# Minibinder variants against a bacterial pyridine nucleotide-disulfide oxidoreductase

Target, pyridine nucleotide-disulfide oxidoreductase: MHDVFDYDCVIVGGGPAGIGMASVLQDLGMPRFTVLERSEVGATFLAWPEEMRLITPSFTSNAYGMMDLNAVALNTSPAYTLGTEHPTGLEYAKYLQVVSYYKKLPVQTGVDVSEVIPEENGFRVVTSNGQLWTRQICMRSTG

Starting binder: DPSYAFRQFAEFLRRLARENPEFAEPLNRLANFFEGLAQAAEEAEERGDEEAVEEFEEVQEAFSQFLSVIVDRLRQ

Co-folded model of the target and the binder:
């Protein structure tokens, strides 16, 4: 249903993995890619209770090990950038937003992806703002 | 097992870095990330942290997709 793709790659989700992947793709010079985020960058961490903090500065001992992808890609760490070894959810979300802004990553917020439909040469992505076509897609099973 | 997979991702990225010197820095940084992830997954396996291991398994799929995207980009 499509001879022309809107993007070479679409990343679904603006969490640590999505921002880290986007940062790497930008460093590799990917021509046309975007990140589609349902609400805002780092939304999962914005919902944390204010008293909750990340326990390990390196984030290497659990699923939060993905947070170091942004640090490795930027040659920085959340602890160094934020000036704290145990950031709150809000502080970590701000870190991801700073990374996104500093690198000028092509993030589209407020875009909810409801379906990803494989097609012959790519994927049709159905969103709250309409549909688009991409050659490749990266998505987490949990967002 | 996710620790083995992450180590394989790192080795693959280091090979890509040697083959694509203009992108060696970001590719080697990504390899470093996967080596760290492999160590974290190994530690979770050793301590029997089943929830952490399941999370590593889930993200392994997403990173496999991502490596395919990198390969396709480097072919251009």
């Amino acid at each position: 249903m499509h001879d022309v793709f809107d993007y070479d790659c679409v990343i679904v989700g603006g969490g640590p993995a999505g921002i880290g992947m986007a940062s790497v793709l930008q460093d590799l010079g990917m021509p046309r890619f975007t990140v589609l985020e349902r609400s805002e960058v780092g939304a999962t961490f914005l919902a944390w209770p204010e008293e909750m903090r990340l326990i390990t500065p390196s984030f290497t001992s659990n699923a939060y090990g993905m947070m170091d992808l942004n640090a490795v890609a930027l040659n920085t760490s959340p602890a160094y950038t934020l000036g704290t070894e145990h950031p709150t959810g809000l502080e970590y979300a701000k870190y991801l937003q700073v990374v996104s802004y500093y690198k000028k990553l092509p993030v589209q917020t407020g875009v909810d992806v409801s379906e990803v439909i494989p097609e012959e040469n790519g994927f049709r992505v159905v969103t709250s703002n309409g549909q688009l076509w991409t050659r490749q897609i990266c998505m987490r099973s949990t967002g | 097992d996710p620790s083995y997979a992450f180590r394989q991702f790192a080795e693959f990225l280091r090979r890509l870095a040697r083959e694509n010197p203009e992108f060696a820095e970001p590719l080697n940084r990504l390899a470093n990330f996967f080596e760290g992830l492999a160590q974290a997954a190994e530690e979770a396996e050793e301590r029997g942290d089943e929830e952490a291991v399941e999370e590593f398994e889930e993200v392994q799929e997403a990173f496999s997709q991502f490596l395919s995207v990198i390969v396709d980009r480097l072919r251009q």

All structures and binding outcomes below are computational estimates, and none has been measured.

## 1. L27I, R29I, E58Y, I70L

The first variant carries L27I, R29I, E58Y and I70L, and is predicted to bind far more weakly than the starting design, which remains the template. In helix 2, I27 loses contact with target L28, and I29 gives up the arginine's salt bridge to target D27 and its hydrogen bonds to the backbone of target V72 and A73. In helix 3, L70 still meets target L28 and Y58 settles against target R140, S141 and G143. The binder shifts, and the helix 2 losses may outweigh these gains.

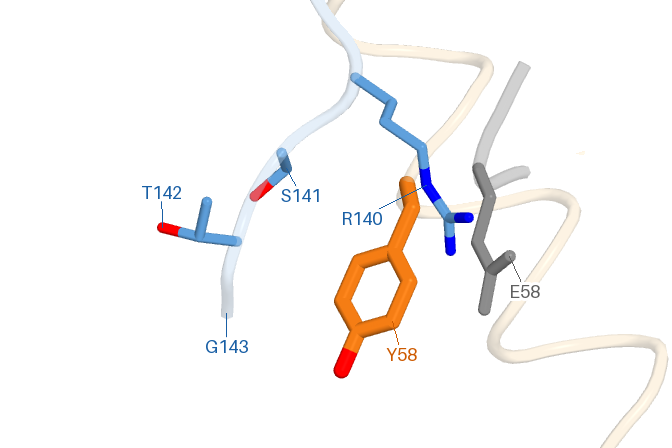
E58Y beside target R140, S141, T142 and G143, with the old side chain gray, the new one orange and target residues blue. In every panel, a dashed line is a polar contact in that particular model; the text follows the consensus of the predictions, so the two can differ.

## 2. F33M, F63Y

With F33M and F63Y in place, predicted binding rises, and this variant becomes the template. In helix 2, F33 lies against target G65, M66, D68, L69 and V72, whereas M33 only grazes D68. In helix 3, Y63 keeps target M21 and exchanges target M66 and L69 for A17. Contact is lost overall, so the contacts do not explain the gain, and neither mutation can be credited alone.

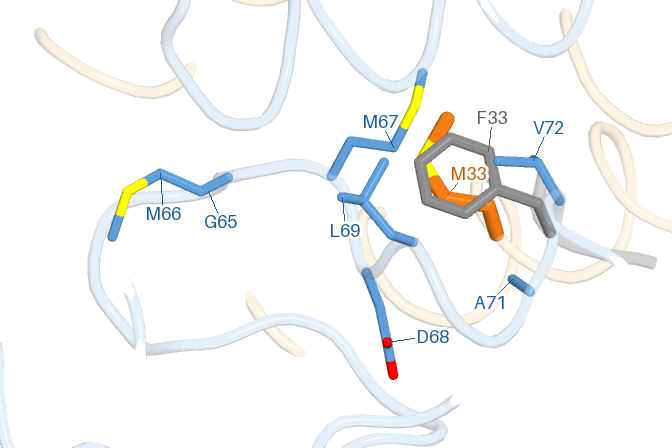
F33M beside target G65, M66, D68, L69 and V72.

## 3. A62D, F66M

The binder carrying A62D and F66M is predicted to fall far short of the template. D62 forms a salt bridge with target R140, but M66 retains only M21 and V24 of the hydrophobic target patch that F66 covers, losing L25 and C138. The binder moves, and its Y63 leaves target M21. A flexible methionine probably fills this patch less well than a broad ring, and the aspartate may also suit its partly nonpolar surroundings poorly.

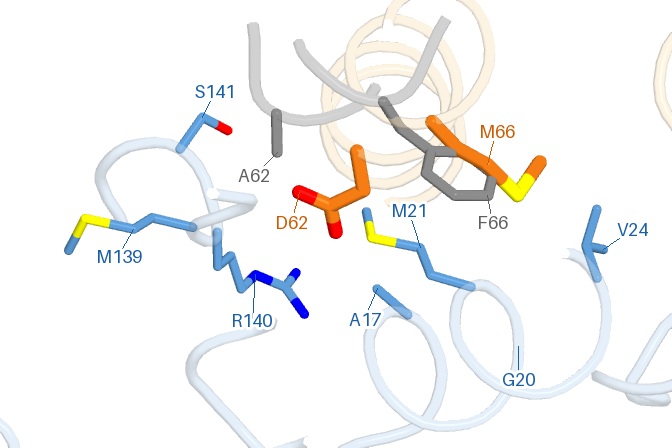
F66M and A62D near target A17, M21, V24 and R140.

## 4. F56Y, A62S, Q65M, F66M

With F56Y, A62S, Q65M and F66M applied, predicted binding is greatly reduced. No reliable complex emerges, so new contacts cannot be assigned. All four mutations lie in helix 3, where they remove the F66 ring and the glutamine that hydrogen-bonds to the backbone of target M139. Either loss could contribute.

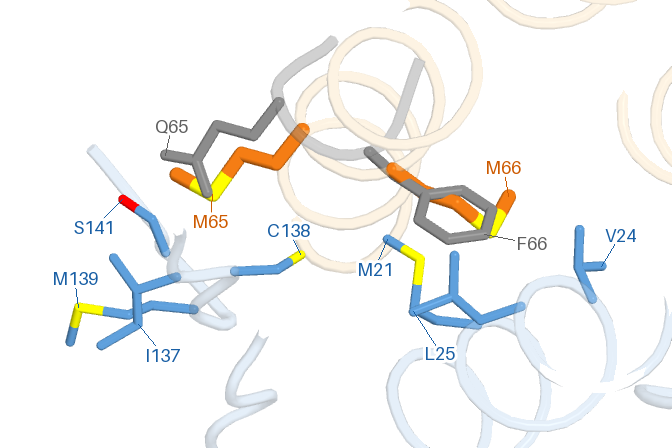
F66M and Q65M near target M21, V24, L25, C138 and M139.

## 5. P26Y, R29L, Y63M, R73F

The combination P26Y, R29L, Y63M and R73F is expected to weaken the complex severely. Y26 gains a hydrogen bond to target D27, but L29 forfeits hydrogen bonds to the backbone of target A71 and A73, and M63 loses target A17. Near the end of helix 3, F73 still lies along target L28, G29 and M30, yet cannot donate the arginine's hydrogen bonds to that backbone. The binder shifts, and the added packing apparently fails to compensate.

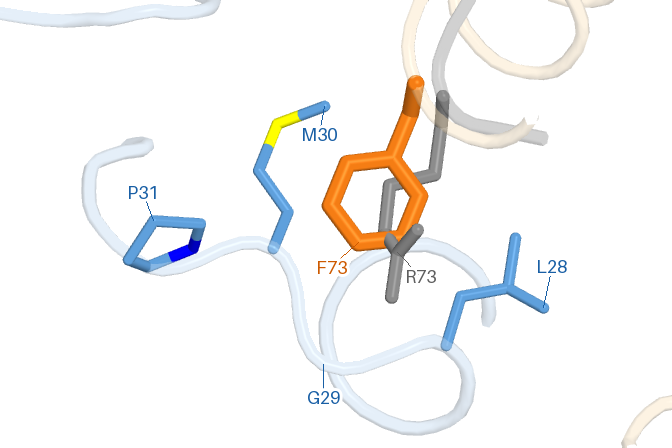
R73F beside target L28, G29, M30 and P31.

## 6. E25D, L37A

The E25D, L37A mutant looks comparable to the template in predicted binding and is not retained. These helix 2 residues only brush target L74 and G65, respectively, and the shorter replacements make no lasting contact. Although the binder shifts and its D72 leaves target Q136, the two original side chains seem dispensable.

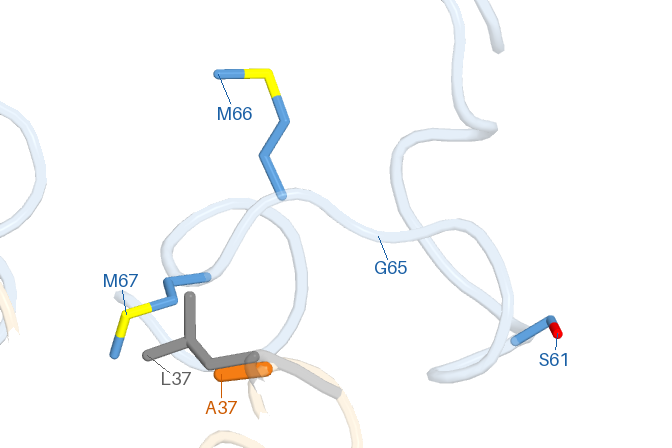
L37A near target S61, G65, M66 and M67.

## 7. R29Q, N32R, E58Q, A62M

The variant with R29Q, N32R, E58Q and A62M is predicted to enhance binding and becomes the template. Whereas A62 meets only target R140, M62 extends across target M21, C138, M139 and R140, and R32 newly reaches target M67. Q29 keeps target L74 but drops the arginine's backbone hydrogen bonds, while Q58 loses a salt bridge to target R140. The binder repositions, taking its Y63 off target A17. Wider nonpolar packing by M62 is a plausible source of the gain, though it is not tested alone.

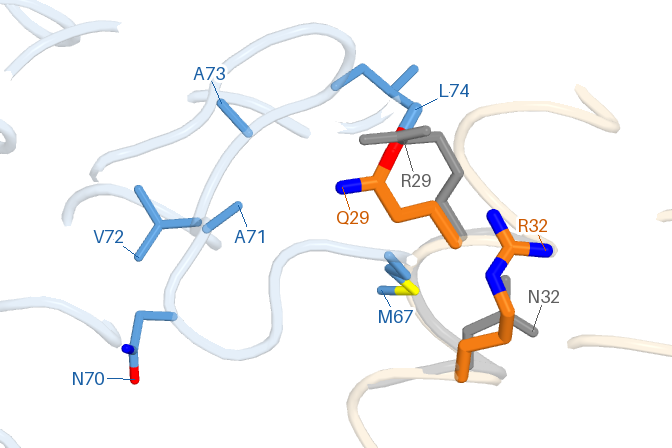
R29Q and N32R near target M67, A71, V72, A73 and L74.

## 8. E55Y, Q58M, V69L, R73T

With E55Y, Q58M, V69L and R73T in place, predicted binding falls sharply, and the binder cannot be placed with confidence. Binder positions 55 and 58 are peripheral in the template, so suspicion falls on the other two. Leucine may crowd the space V69 occupies among target C9, L25 and Q136, and threonine is probably too short to reach the backbone of target L28 and G29.

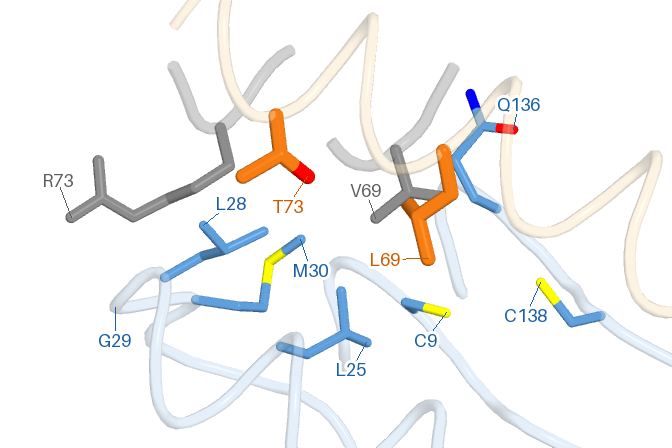
V69L and R73T near target C9, L25, L28, G29, M30 and Q136.

## 9. E42R, E43R

The binder carrying E42R and E43R matches the template in predicted binding and is not adopted. Neither helix 2 position contacts the target consistently before or after, which likely explains why charge reversal is tolerated.

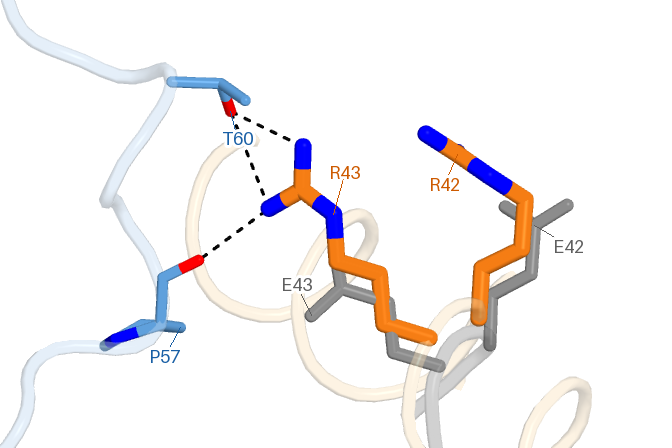
E43R and E42R with target P57 and T60.

## 10. F23Y, V59D

With F23Y and V59D applied, binding is predicted to be maintained, and the template stands. Y23, in the loop before helix 2, preserves aromatic contact with target L28. D59 replaces packing against target R140 with a salt bridge, and binder E55 and Q58 add hydrogen bonds to the same arginine. Binder P26 and R32, however, lose target L74 and M67, so gains and losses may cancel.

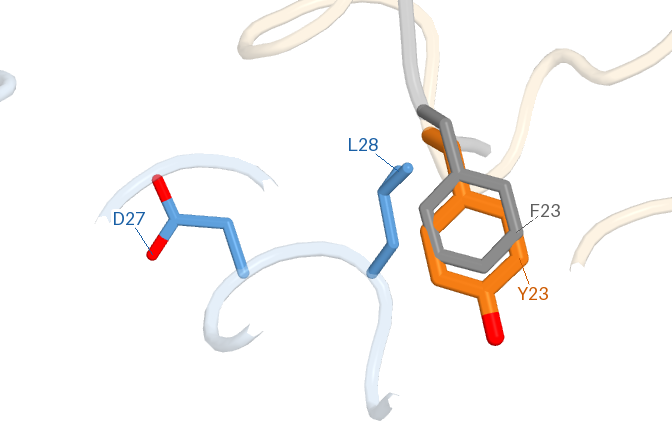
F23Y beside target D27 and L28.

## 11. E25R, L27K, Q58R, F66M

Together, E25R, L27K, Q58R and F66M are expected to weaken the complex greatly, and no dependable binding geometry is found. In the template's arrangement, K27 would bring a charge against hydrophobic target L28, and R58 would sit near the like-charged target R140. The F66 ring is also absent again, leaving several possible causes.

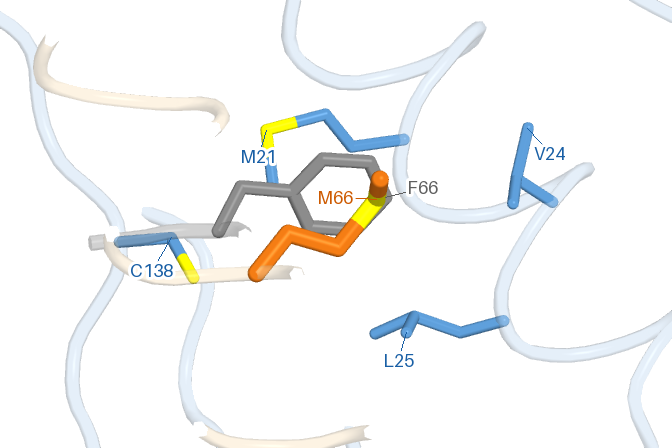
F66M beside target M21, V24, L25 and C138.

## 12. E11A, Q60L

The E11A, Q60L mutant looks neutral for predicted binding and is not carried forward. Position 11 in helix 1 and position 60 in helix 3 make no persistent target contact in either form, so the added nonpolar character presumably has nothing to engage.

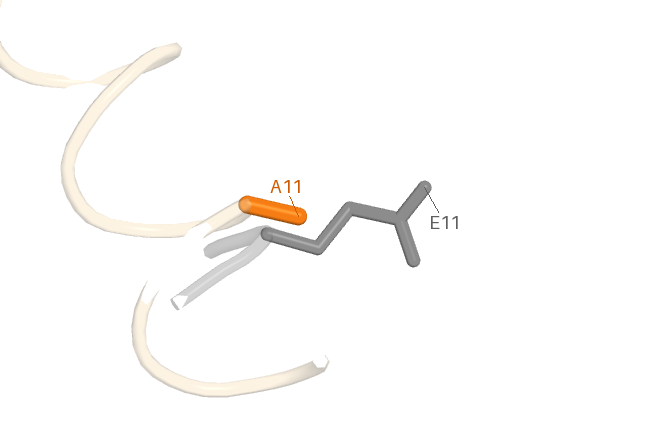
E11A, with no target residue close enough to be drawn.

## 13. F23E, M62P, Q65E, R73Y

The variant with F23E, M62P, Q65E and R73Y is predicted to reduce binding greatly. P62 loses the methionine's reach to target M21 and C138, and proline may distort helix 3. E65 also loses target C138, while E23 sets a charge against target L28. The binder shifts, but Y73 retains hydrogen bonds to the backbone of target L28 and G29, so those bonds alone appear insufficient.

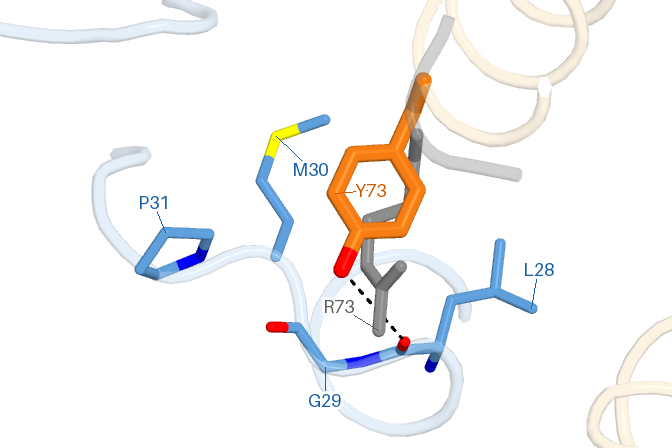
R73Y beside target L28, G29, M30 and P31.

## 14. L27H, Y63F

With L27H and Y63F in place, predicted binding drops steeply, and the modelled placement is unreliable. H27 replaces a leucine that meets target L28 with a polar ring, and F63 removes the hydroxyl from the residue beside target M21. Because the starting design accommodates F63, L27H is the likelier cause, although the two are not separated.

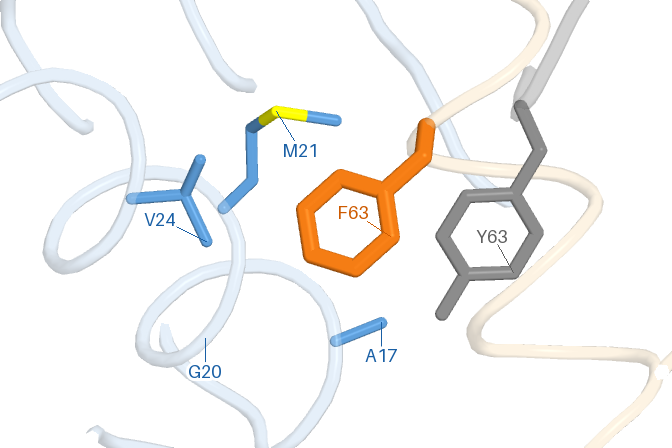
Y63F near target A17, G20, M21 and V24.

## 15. Q29M, I70R

The binder carrying Q29M and I70R is predicted to underperform the template by a wide margin, with no trustworthy docked structure. Methionine could plausibly preserve the glutamine's contact with target L74. Arginine seems the harsher substitution, since it introduces charge where I70 helps enclose hydrophobic target L28.

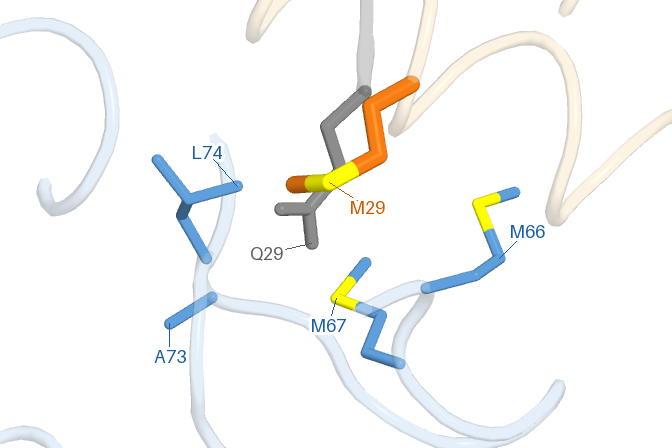
Q29M near target M66, M67, A73 and L74.

## 16. E11A, E43R, Q58E, S68N

With E11A, E43R, Q58E and S68N applied, predicted binding is essentially unchanged, and the template is kept. Binder positions 11 and 43 stay clear of the target, while E58 only skims target R140 and S141, and N68 target Q136, like their predecessors. Binder R32 loses target M67, again suggesting that this contact is optional.

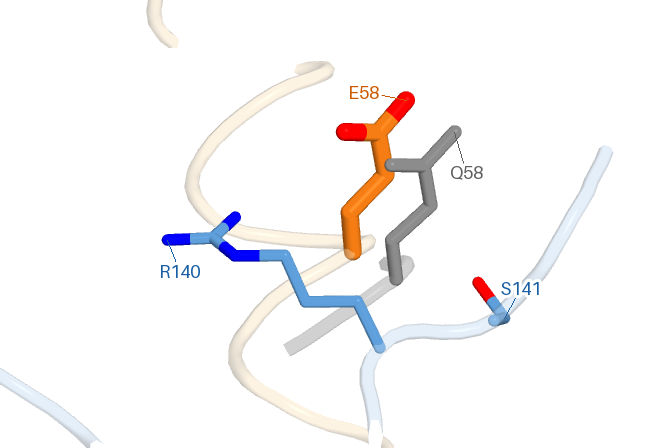
Q58E beside target R140 and S141.

## 17. F23A, Q58A, F66D, D72L

The set F23A, Q58A, F66D and D72L is expected to weaken the complex drastically, and yields no credible bound arrangement. A23 removes a ring from target L28, and L72 cannot keep the aspartate's hydrogen bond to target Q136. F66D may be the costliest, as it would bury a carboxylate against target M21, V24, L25 and C138.

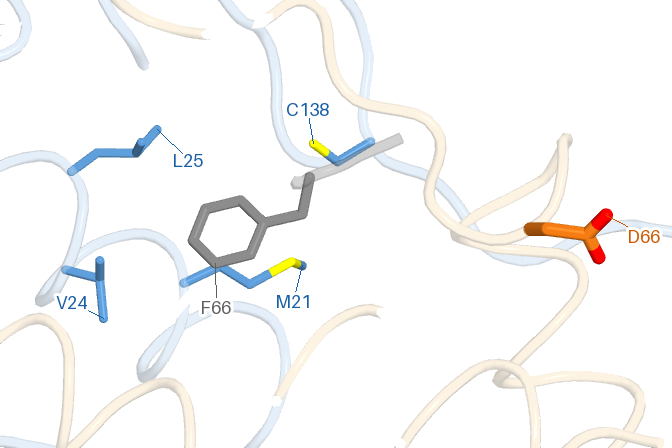
F66D, overlaid on the template's pose, beside target M21, V24, L25 and C138.

## 18. E25F, R73S

The E25F, R73S mutant looks like a large step backward in predicted binding and is discarded. F25 touches target L74, as the glutamate does. S73, however, loses the hydrogen bonds to the backbone of target L28 and G29 and scarcely reaches L28 and M30. The loss of the long arginine is therefore the probable cause.

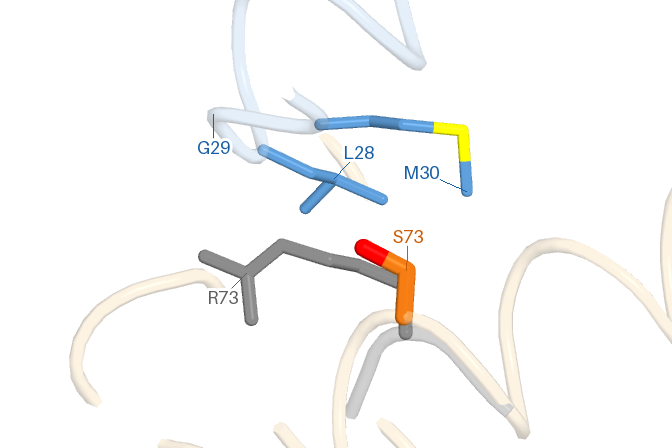
R73S beside target L28, G29 and M30.

## Final design and what the predictions favor

The best design is variant 7, which combines R29Q, N32R, E58Q and A62M with the earlier F33M and F63Y. Its interface is modelled with confidence, and it is predicted to bind far better than the starting design.

Final binder: DPSYAFRQFAEFLRRLARENPEFAEPLNQLARMFEGLAQAAEEAEERGDEEAVEEFEQVQEMYSQFLSVIVDRLRQ

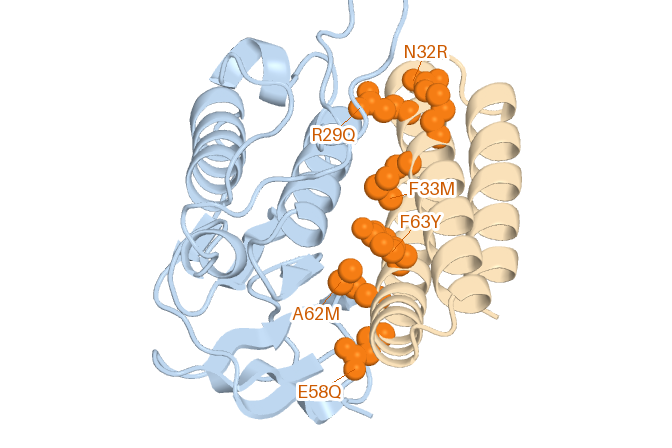
The final complex, with the target pale blue, the binder pale orange and side chains that differ from the start shown as orange spheres.

The predictions favor a largely hydrophobic face on helix 3, though mutations always come in groups and individual roles are inferred. Binder F66 supplies a broad ring over target M21, V24, L25 and C138, flanked by a long nonpolar M62, an aromatic Y63 and a compact V69. Binder F23, L27 and I70 surround target L28. Tyrosine is tolerated at 23, but even conservative replacements at 27 and 70 appear only in a much poorer variant.

The favored polar anchors are binder R73 against the backbone of target L28 and G29, Q65 against the backbone of target M139, and D72 against target Q136. Every variant replacing F66 or R73 is predicted to bind far worse. The predictions also argue against charge beside target L28 or on the F66 patch, and against proline within helix 3. New salt bridges to target R140 bring no evident benefit, while binder positions 11, 42, 43 and 60 tolerate the substitutions tried.